The target is a bacterial cupin domain-containing protein.

Target sequence: MPCPYFPASDLLRFRMIYLIAFILVCGYSKARTIKGEGRMKTLDLKNLIKFNPDKLTREMLDDKPEMRIALMCLEPGQKLTPHKAPMRLLMYVVEGKGTFTVGEELIEADEKTCIPCDPMVEHGFNADKGERLVVMAVVTPVD

Starting minibinder sequence: MKLITEEDKEFIYNFMKEHNLSKEDIETMKEGLKLMEAYDNGELDPDNDEWQIIEIEFYIQYFYKVIIKKLQ

Backbone model:
Amino acid sequence: MPCPYFPASDLLRFRMIYLIAFILVCGYSKARTIKGEGRMKTLDLKNLIKFNPDKLTREMLDDKPEMRIALMCLEPGQKLTPHKAPMRLLMYVVEGKGTFTVGEELIEADEKTCIPCDPMVEHGFNADKGERLVVMAVVTPVD
Amino acid sequence: MKLITEEDKEFIYNFMKEHNLSKEDIETMKEGLKLMEAYDNGELDPDNDEWQIIEIEFYIQYFYKVIIKKLQ
């Protein structure tokens, strides 16, 4: 049955928006994924931790449409500004201590703390004063 | 190059008006449009910009999923 309210040209246009965003993401993050050459894809996080005095660092540990894994490293005072996103998120504190926004809550967390976050719940974090913070973020799309 | 044109925004807003979408879907689609506009206007948070680009991809997937669901 044809849908008179949603012509095929509109579906193609919306698909083009998706493709454009994908191309921009790929072009923006050229060295995105750390790969094991054709074998096991285990990553030793302690060898991947890097800091930059000018802004937080972000390494994409895995970058698949079904699941993205990023390692974020913060010097004291650096932050991931709180915001919403349409994805299920797990934040895991690899190293250090920080303050996490989850919705209306502020949560102090240190190593080995797991902080799940539902889609569209505000989230962000900062390294506490005098502290570095290393966070692994695992994100999956909403079904 | 613009991620989202005025025509794209008009289509999405009309889609939201013409269909019985949940409150959550409407809010999510509006937030996605705002982030895409911020990208087009050079207004992404420089501390979050690479992360926000990933979020844009998830918003686009969300839009696509919502629209396809209403076609069926």
């Amino acid at each position: 049955m044809p849908c008179p309210y949603f012509p095929a040209s509109d579906l193609l246009r919306f698909r083009m928006i998706y493709l454009i965003a994908f191309i921009l993401v790929c072009g923006y993050s050229k060295a995105r994924t750390i790969k094991g050459e054709g074998r096991m894809k285990t990553l030793d996080l302690k060898n991947l931790i890097k800091f930059n005095p000018d802004k937080l660092t972000r390494e994409m540990l895995d970058d698949k449409p079904e699941m993205r894994i990023a390692l974020m490293c913060l010097e004291p005072g650096q932050k991931l500004t709180p915001h919403k996103a349409p994805m299920r998120l797990l934040m895991y504190v690899v190293e250090g201590k920080g303050t996490f926004t989850v919705g209306e809550e502020l949560i102090e967390a240190d190593e080995k703390t797991c902080i799940p976050c539902d889609p569209m719940v505000e989230h962000g974090f900062n390294a506490d004063k005098g502290e570095r913070l290393v966070v692994m973020a695992v994100v999956t799309p909403v079904d | 190059m613009k991620l989202i044109t005025e025509e794209d925004k008009e289509f999405i807003y009309n889609f939201m008006k013409e269909h019985n979408l949940s409150k959550e879907d409407i809010e999510t689609m509006k937030e996605g449009l705002k982030l895409m506009e911020a990208y087009d206007n050079g207004e992404l948070d420089p501390d979050n910009d690479e992360w926000q680009i990933i979020e844009i991809e998830f918003y686009i997937q969300y839009f696509y999923k919502v629209i396809i669901k209403k076609l069926q």

Every structure and outcome here comes from computation, and none has been measured in an experiment.

## Trial 1

Our model estimates that F to Y at position 11, F to Y at position 58 and Q to M at position 61 together boost binding. In the binder's third helix, Y58 keeps the old ring's packing on target M87, V139 and P141 and adds hydrogen bonds to R68 and the P65 backbone. Binder M61 settles against target P141, which glutamine only grazed, and Y11, in the first helix, picks up target D10. A hydroxyl plausibly suits the polar edge of this greasy patch, though the credit is shared. All three mutations carry forward.

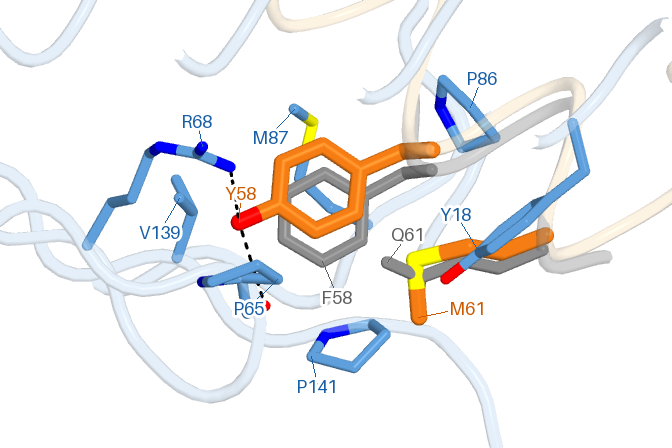
F to Y at position 58 and Q to M at position 61 near target P65, R68 and P141, with old side chains gray, new ones orange and target residues blue. These views use one predicted model apiece and draw its polar contacts as dashes; a bond that most other predictions lack is treated as absent in the text.

## Trial 2

The predicted outcome for E to P at position 57 and F to P at position 63, compared with the best design so far, is a large loss. Binder E57 had a salt bridge to target R68, and binder F63 lay against target F14. The variant cannot be placed with confidence, probably because both prolines interrupt the third helix's backbone hydrogen bonds.

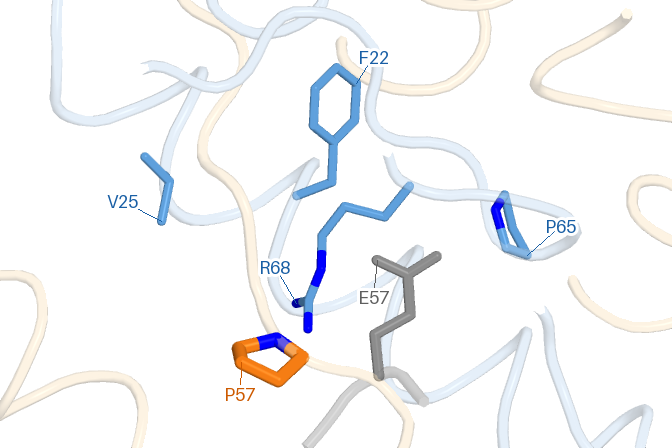
E to P at position 57, with target F22, V25, P65 and R68.

## Trial 3

We try K to D at position 2, E to Y at position 50 and I to K at position 60; predicted binding drops sharply, leaving no reliable pose. Binder K2 had no lasting contact, but E50 paired with target R32, and binder I60 rested on target I17 and Y18. Losing a charge pair or putting a charge against a greasy surface could each be costly.

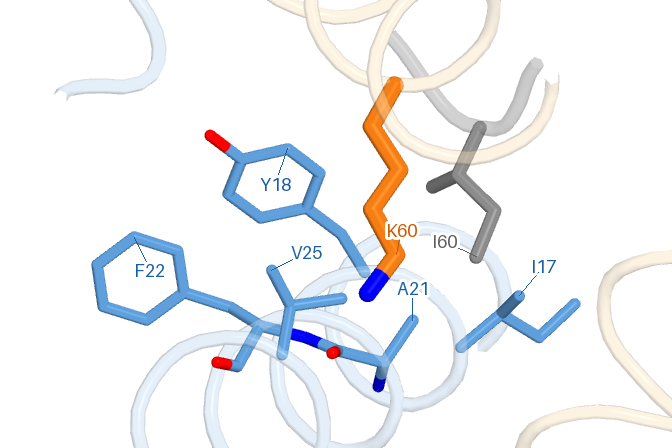
I to K at position 60, overlaid on the earlier design's pose, with target I17, Y18 and A21.

## Trial 4

Changing E to W at position 57 and I to W at position 67 is a predicted loss for binding. Binder W57 gives up the salt bridge to target R68 and lies against Y18, A21, F22 and V25. Binder W67 adds target L11 to its contacts with F6 and F14. The extra hydrophobic contact apparently fails to compensate, and binder Y58 and M61 also lose their holds on target P65 and P141.

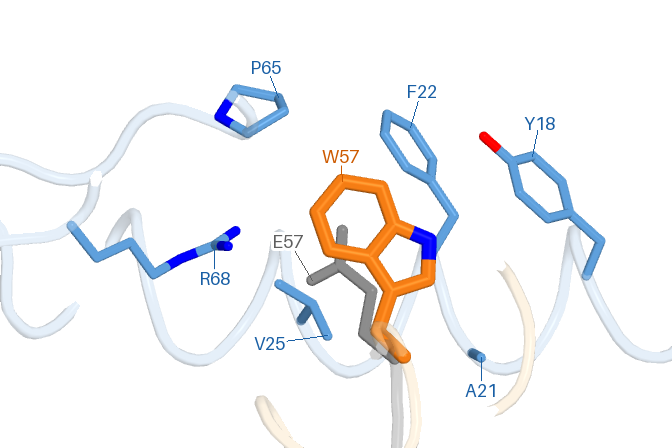
E to W at position 57, with target Y18, F22, V25 and R68.

## Trial 5

With I to K at position 60 and M to F at position 61, the modelled complex weakens greatly, and its arrangement becomes uncertain. The original binder residues packed on target I17 and Y18, and on P141, respectively. Lysine at 60 has now appeared in two severe losses, suggesting a preference for a nonpolar residue, although it is never tested alone.

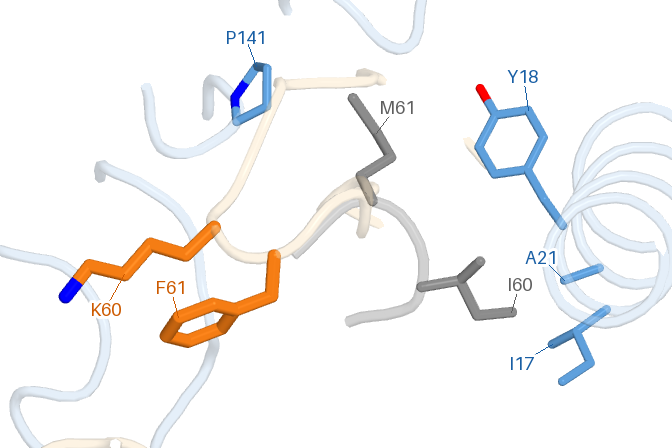
I to K at position 60 and M to F at position 61, overlaid on the earlier design's pose, with target I17, Y18 and P141.

## Trial 6

Our model estimates that L to S at position 3, E to K at position 55 and Y to F at position 64 diminish binding. Binder K55 still touches target A85 but lacks glutamate's hydrogen bond to H83, plausibly because lysine cannot accept one. Binder S3 loses leucine's contact with target A21, position 64 stays marginal, and the binder shifts.

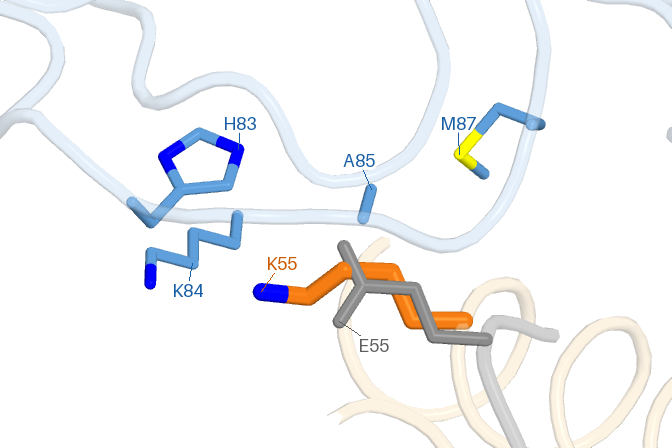
E to K at position 55, with target H83, K84, A85 and M87.

## Trial 7

The computed outcome for E to D at position 7 and K to N at position 65 is a loss. Binder K65 reached the target's tail, hydrogen bonding to the V142 backbone and lying against D143. In the shifted pose, the shorter, neutral asparagine only brushes V142, and binder D7 loses a faint contact with target R13. Reach may matter here.

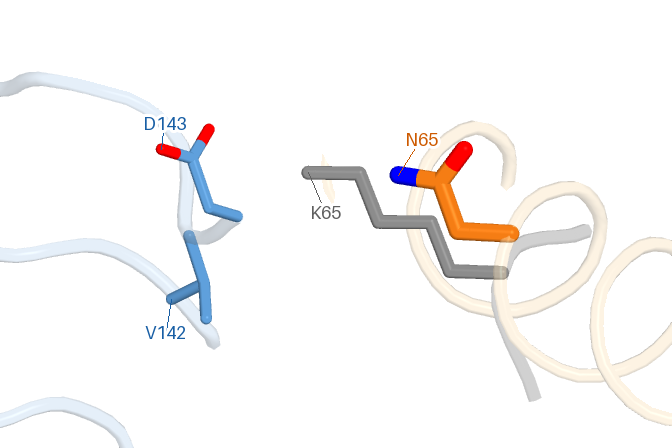
K to N at position 65, with target V142 and D143.

## Trial 8

We try E to K at position 7 and F to I at position 63; binding falls, per the model. Binder K7 finds no steady partner, and I63 merely grazes target M16, where phenylalanine packed on F14. The binder moves, losing contacts with target V139, P141 and D143, so the cost may extend beyond the mutated sites.

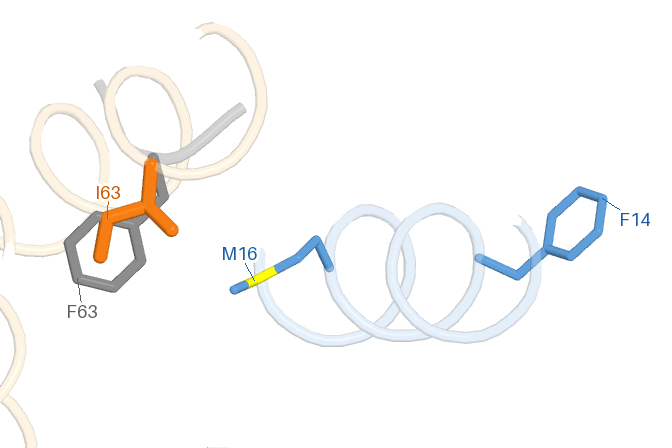
F to I at position 63, with target F14 and M16.

## Trial 9

Changing E to Y at position 31 and E to D at position 57 is an expected loss for binding. In the binder's second helix, Y31 keeps target M120 and adds a hydrogen bond to the K84 backbone, while binder D57 retains the salt bridge to target R68. These contacts do not explain the result. The pose shifts, though, pulling binder W51 off target M60 and V139.

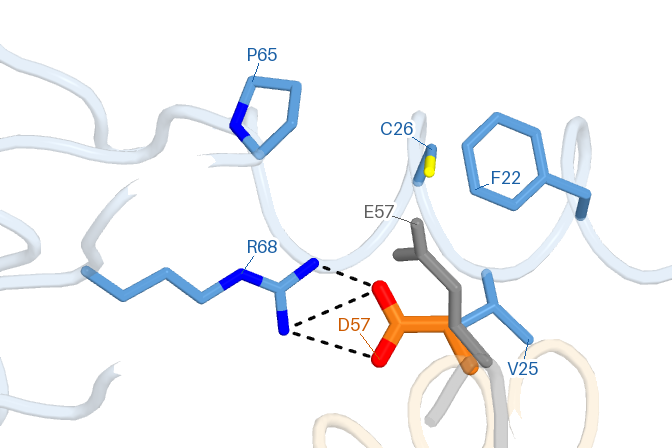
E to D at position 57, with target V25, P65 and R68.

## Trial 10

With D to E at position 49 and I to D at position 68, the modelled complex strengthens. Neither original residue held the target, and binder E49 still does not. Binder D68, however, forms a salt bridge with target R13. That charge pair is a likely contributor, but the pose also shifts, bringing binder E31 and Y59 onto target K84. Both mutations join the best design so far.

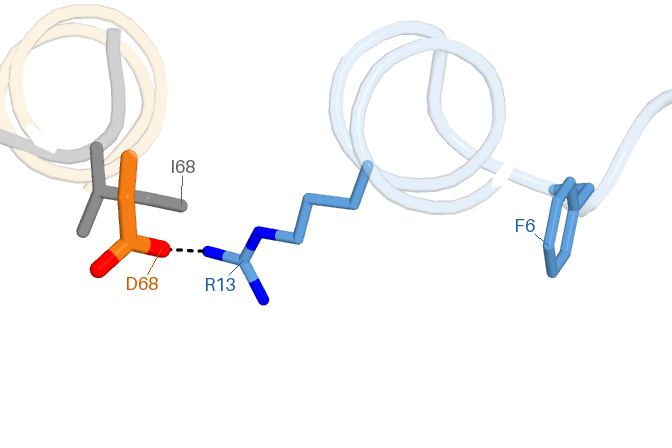
I to D at position 68, with target F6 and R13.

## Trial 11

Our model estimates that I to F at position 12 and E to L at position 31 reduce binding. Binder F12 packs more fully on target L12 and M16. Binder L31, though, loses target K84 and scarcely reaches M120, and binder Y59 lets go of the same loops. A lysine-bearing surface may suit glutamate better than leucine.

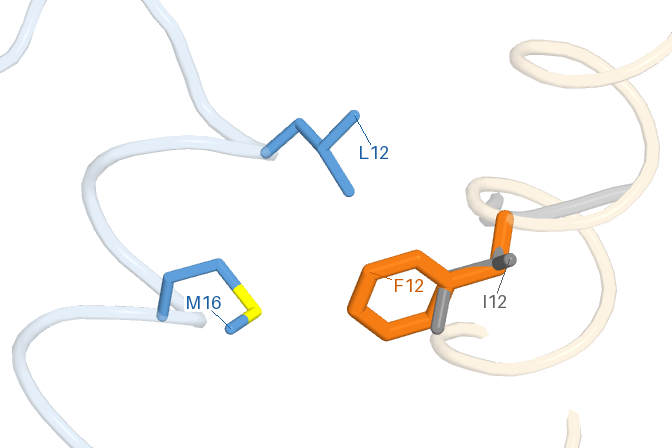
I to F at position 12, with target L12 and M16.

## Trial 12

The predicted outcome for E to F at position 31 and E to K at position 50 is a large loss. Binder F31 preserves the packing on target K84 and M120, but K50 abandons the salt bridge with target R58 and lies against R32. Reversing a charge beside arginines is a plausible cause. Binder W51 also loses target V139, and Y59 its backbone hydrogen bond to target K84.

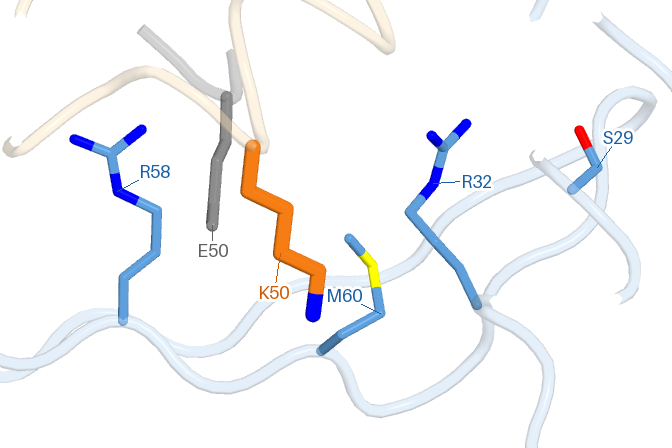
E to K at position 50, with target R32, R58 and M60.

## Trial 13

We try M to I at position 1, I to Y at position 12 and F to Y at position 63; predicted binding drops. Binder Y12 packs on target F14 and I17 instead of brushing L12 and M16. Binder I1 loses a faint touch on target F22, and Y63 leaves target M16. The added hydroxyl at 63 may fit that nonpolar neighbour poorly.

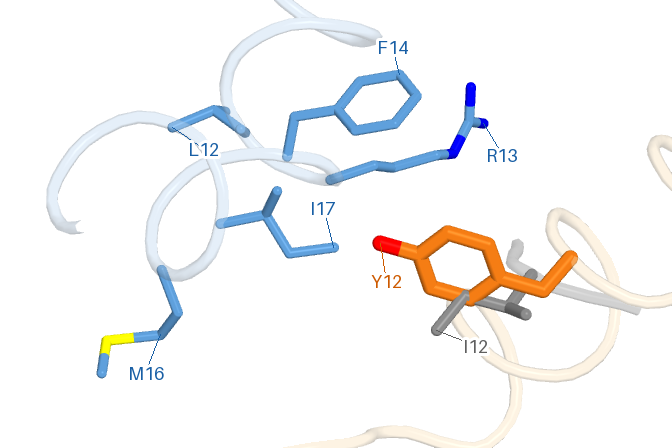
I to Y at position 12, with target L12, F14, M16 and I17.

## Trial 14

Changing L to F at position 3 and I to D at position 54 is a predicted loss for binding. Binder F3 keeps target F22 and I23 and adds Y28. Binder D54 gains a salt bridge with target R58, but gives up isoleucine's packing on M60 and sits near the like-charged target D63. The new pair may not repay those costs.

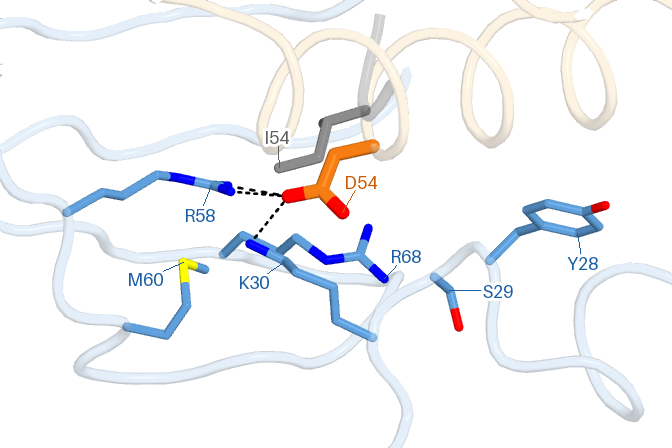
I to D at position 54, with target R58, M60, D63 and R68.

## Trial 15

With T to V at position 5 and Y to K at position 58, the modelled complex weakens drastically, and no dependable pose emerges. Binder T5 only skimmed target R15, whereas Y58 packed on target M87, V139 and P141 and hydrogen bonded to P65 and R68. Lysine is the likelier culprit, removing the ring and bringing positive charge near that arginine.

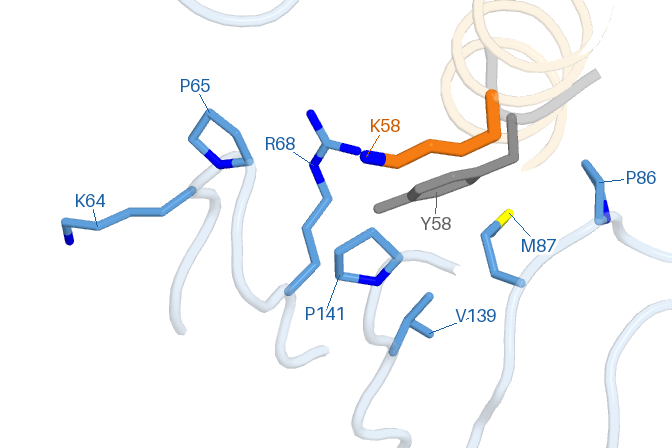
Y to K at position 58, with target P65, R68, M87, V139 and P141.

## Trial 16

Our model estimates that E to G at position 31 and M to Y at position 61 greatly diminish binding. Binder G31 has no side chain to offer target K84 and M120, and may loosen its helix. Binder Y61 leaves target P141 and just grazes I20. As with phenylalanine earlier, a rigid ring may fit here less well than flexible methionine.

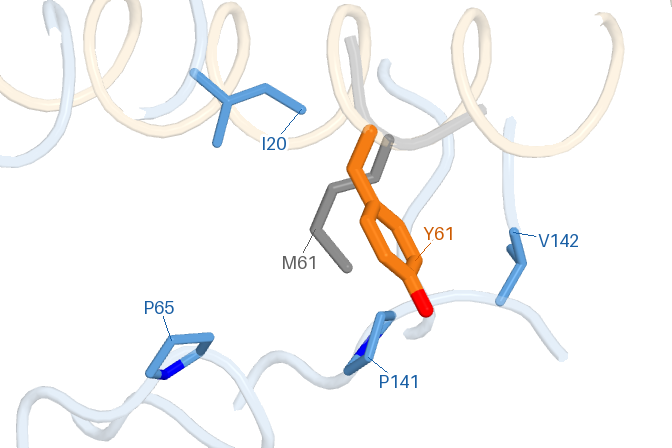
M to Y at position 61, with target I20 and P141.

## Trial 17

The computed outcome for K to R at position 2 and I to K at position 54 is a large loss, with no trustworthy placement. Binder K2 made no steady contact, while I54 packed on target M60 and R68. Both charges have now fared badly at 54, each alongside another mutation, which suggests that the site favors a hydrophobic residue.

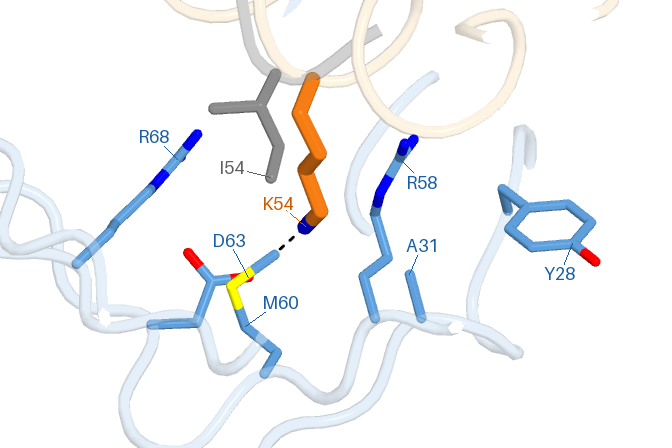
I to K at position 54, with target R58, M60, D63 and R68.

## Trial 18

We try D to E at position 8 and Q to R at position 52; binding rises, per the model. The longer binder E8 keeps the salt bridge to target R15 and adds packing on L12 and R15. Binder R52 still lies against target H83, but its hydrogen bond moves from that residue to the K84 backbone. Extra reach may help at both sites, and both mutations are kept.

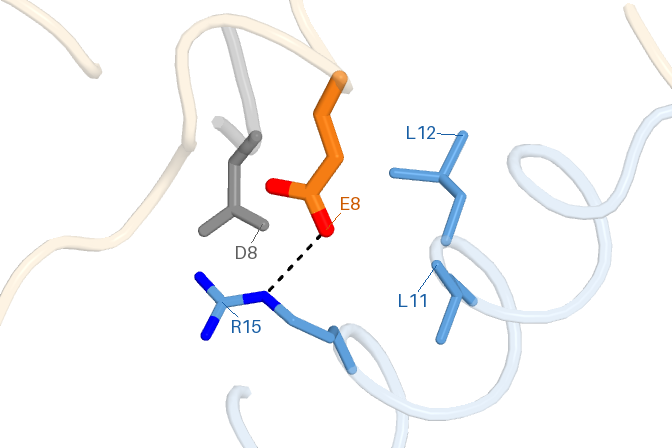
D to E at position 8, with target L11, L12 and R15.

## What this target wants

The best design overall combines the mutations from trials 1, 10 and 18. It is predicted to bind far better than the start, with a confidently modelled interface.

Final sequence: MKLITEEEKEYIYNFMKEHNLSKEDIETMKEGLKLMEAYDNGELDPDNEEWRIIEIEYYIMYFYKVIDKKLQ

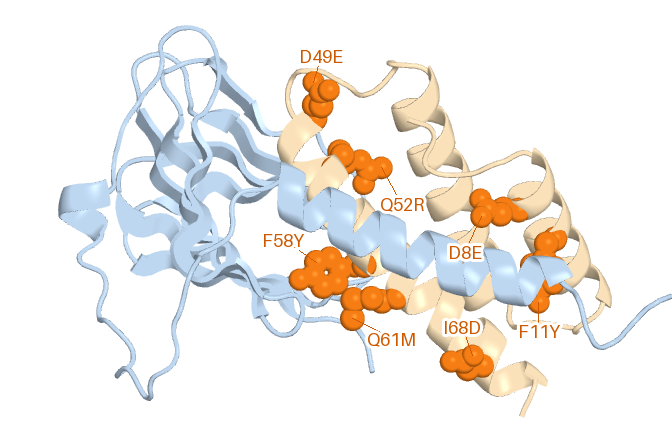
The final complex, with the target pale blue, the binder pale orange and side chains that differ from the start as orange spheres.

The predictions favor an intact third helix with a hydrophobic center. Binder W51, never mutated here, covers target A70, M72, L80, M87 and V139. Beside it, the favored choices are isoleucine at 54 against target M60, tyrosine at 58 for both packing and hydrogen bonds, and methionine at 61 against target P141. Nonpolar binder I60 and F63 meet target M16, though the target's helical region changes partners between models.

Around that center, the predictions favor acids facing the target's arginines: binder E8 with R15, E50 with R58, E57 with R68 and D68 with R13. Binder E31, R52, E55 and Y59 hold the target loop around H83 and K84, while binder K65 reaches target D143.

The models disfavor prolines in the third helix, charges at binder positions 54, 58 and 60, lysine at 50 or 55, aromatic rings at 61 and the tested replacements for E31 and E57. Because the mutations always came in groups, each single-position preference remains an inference.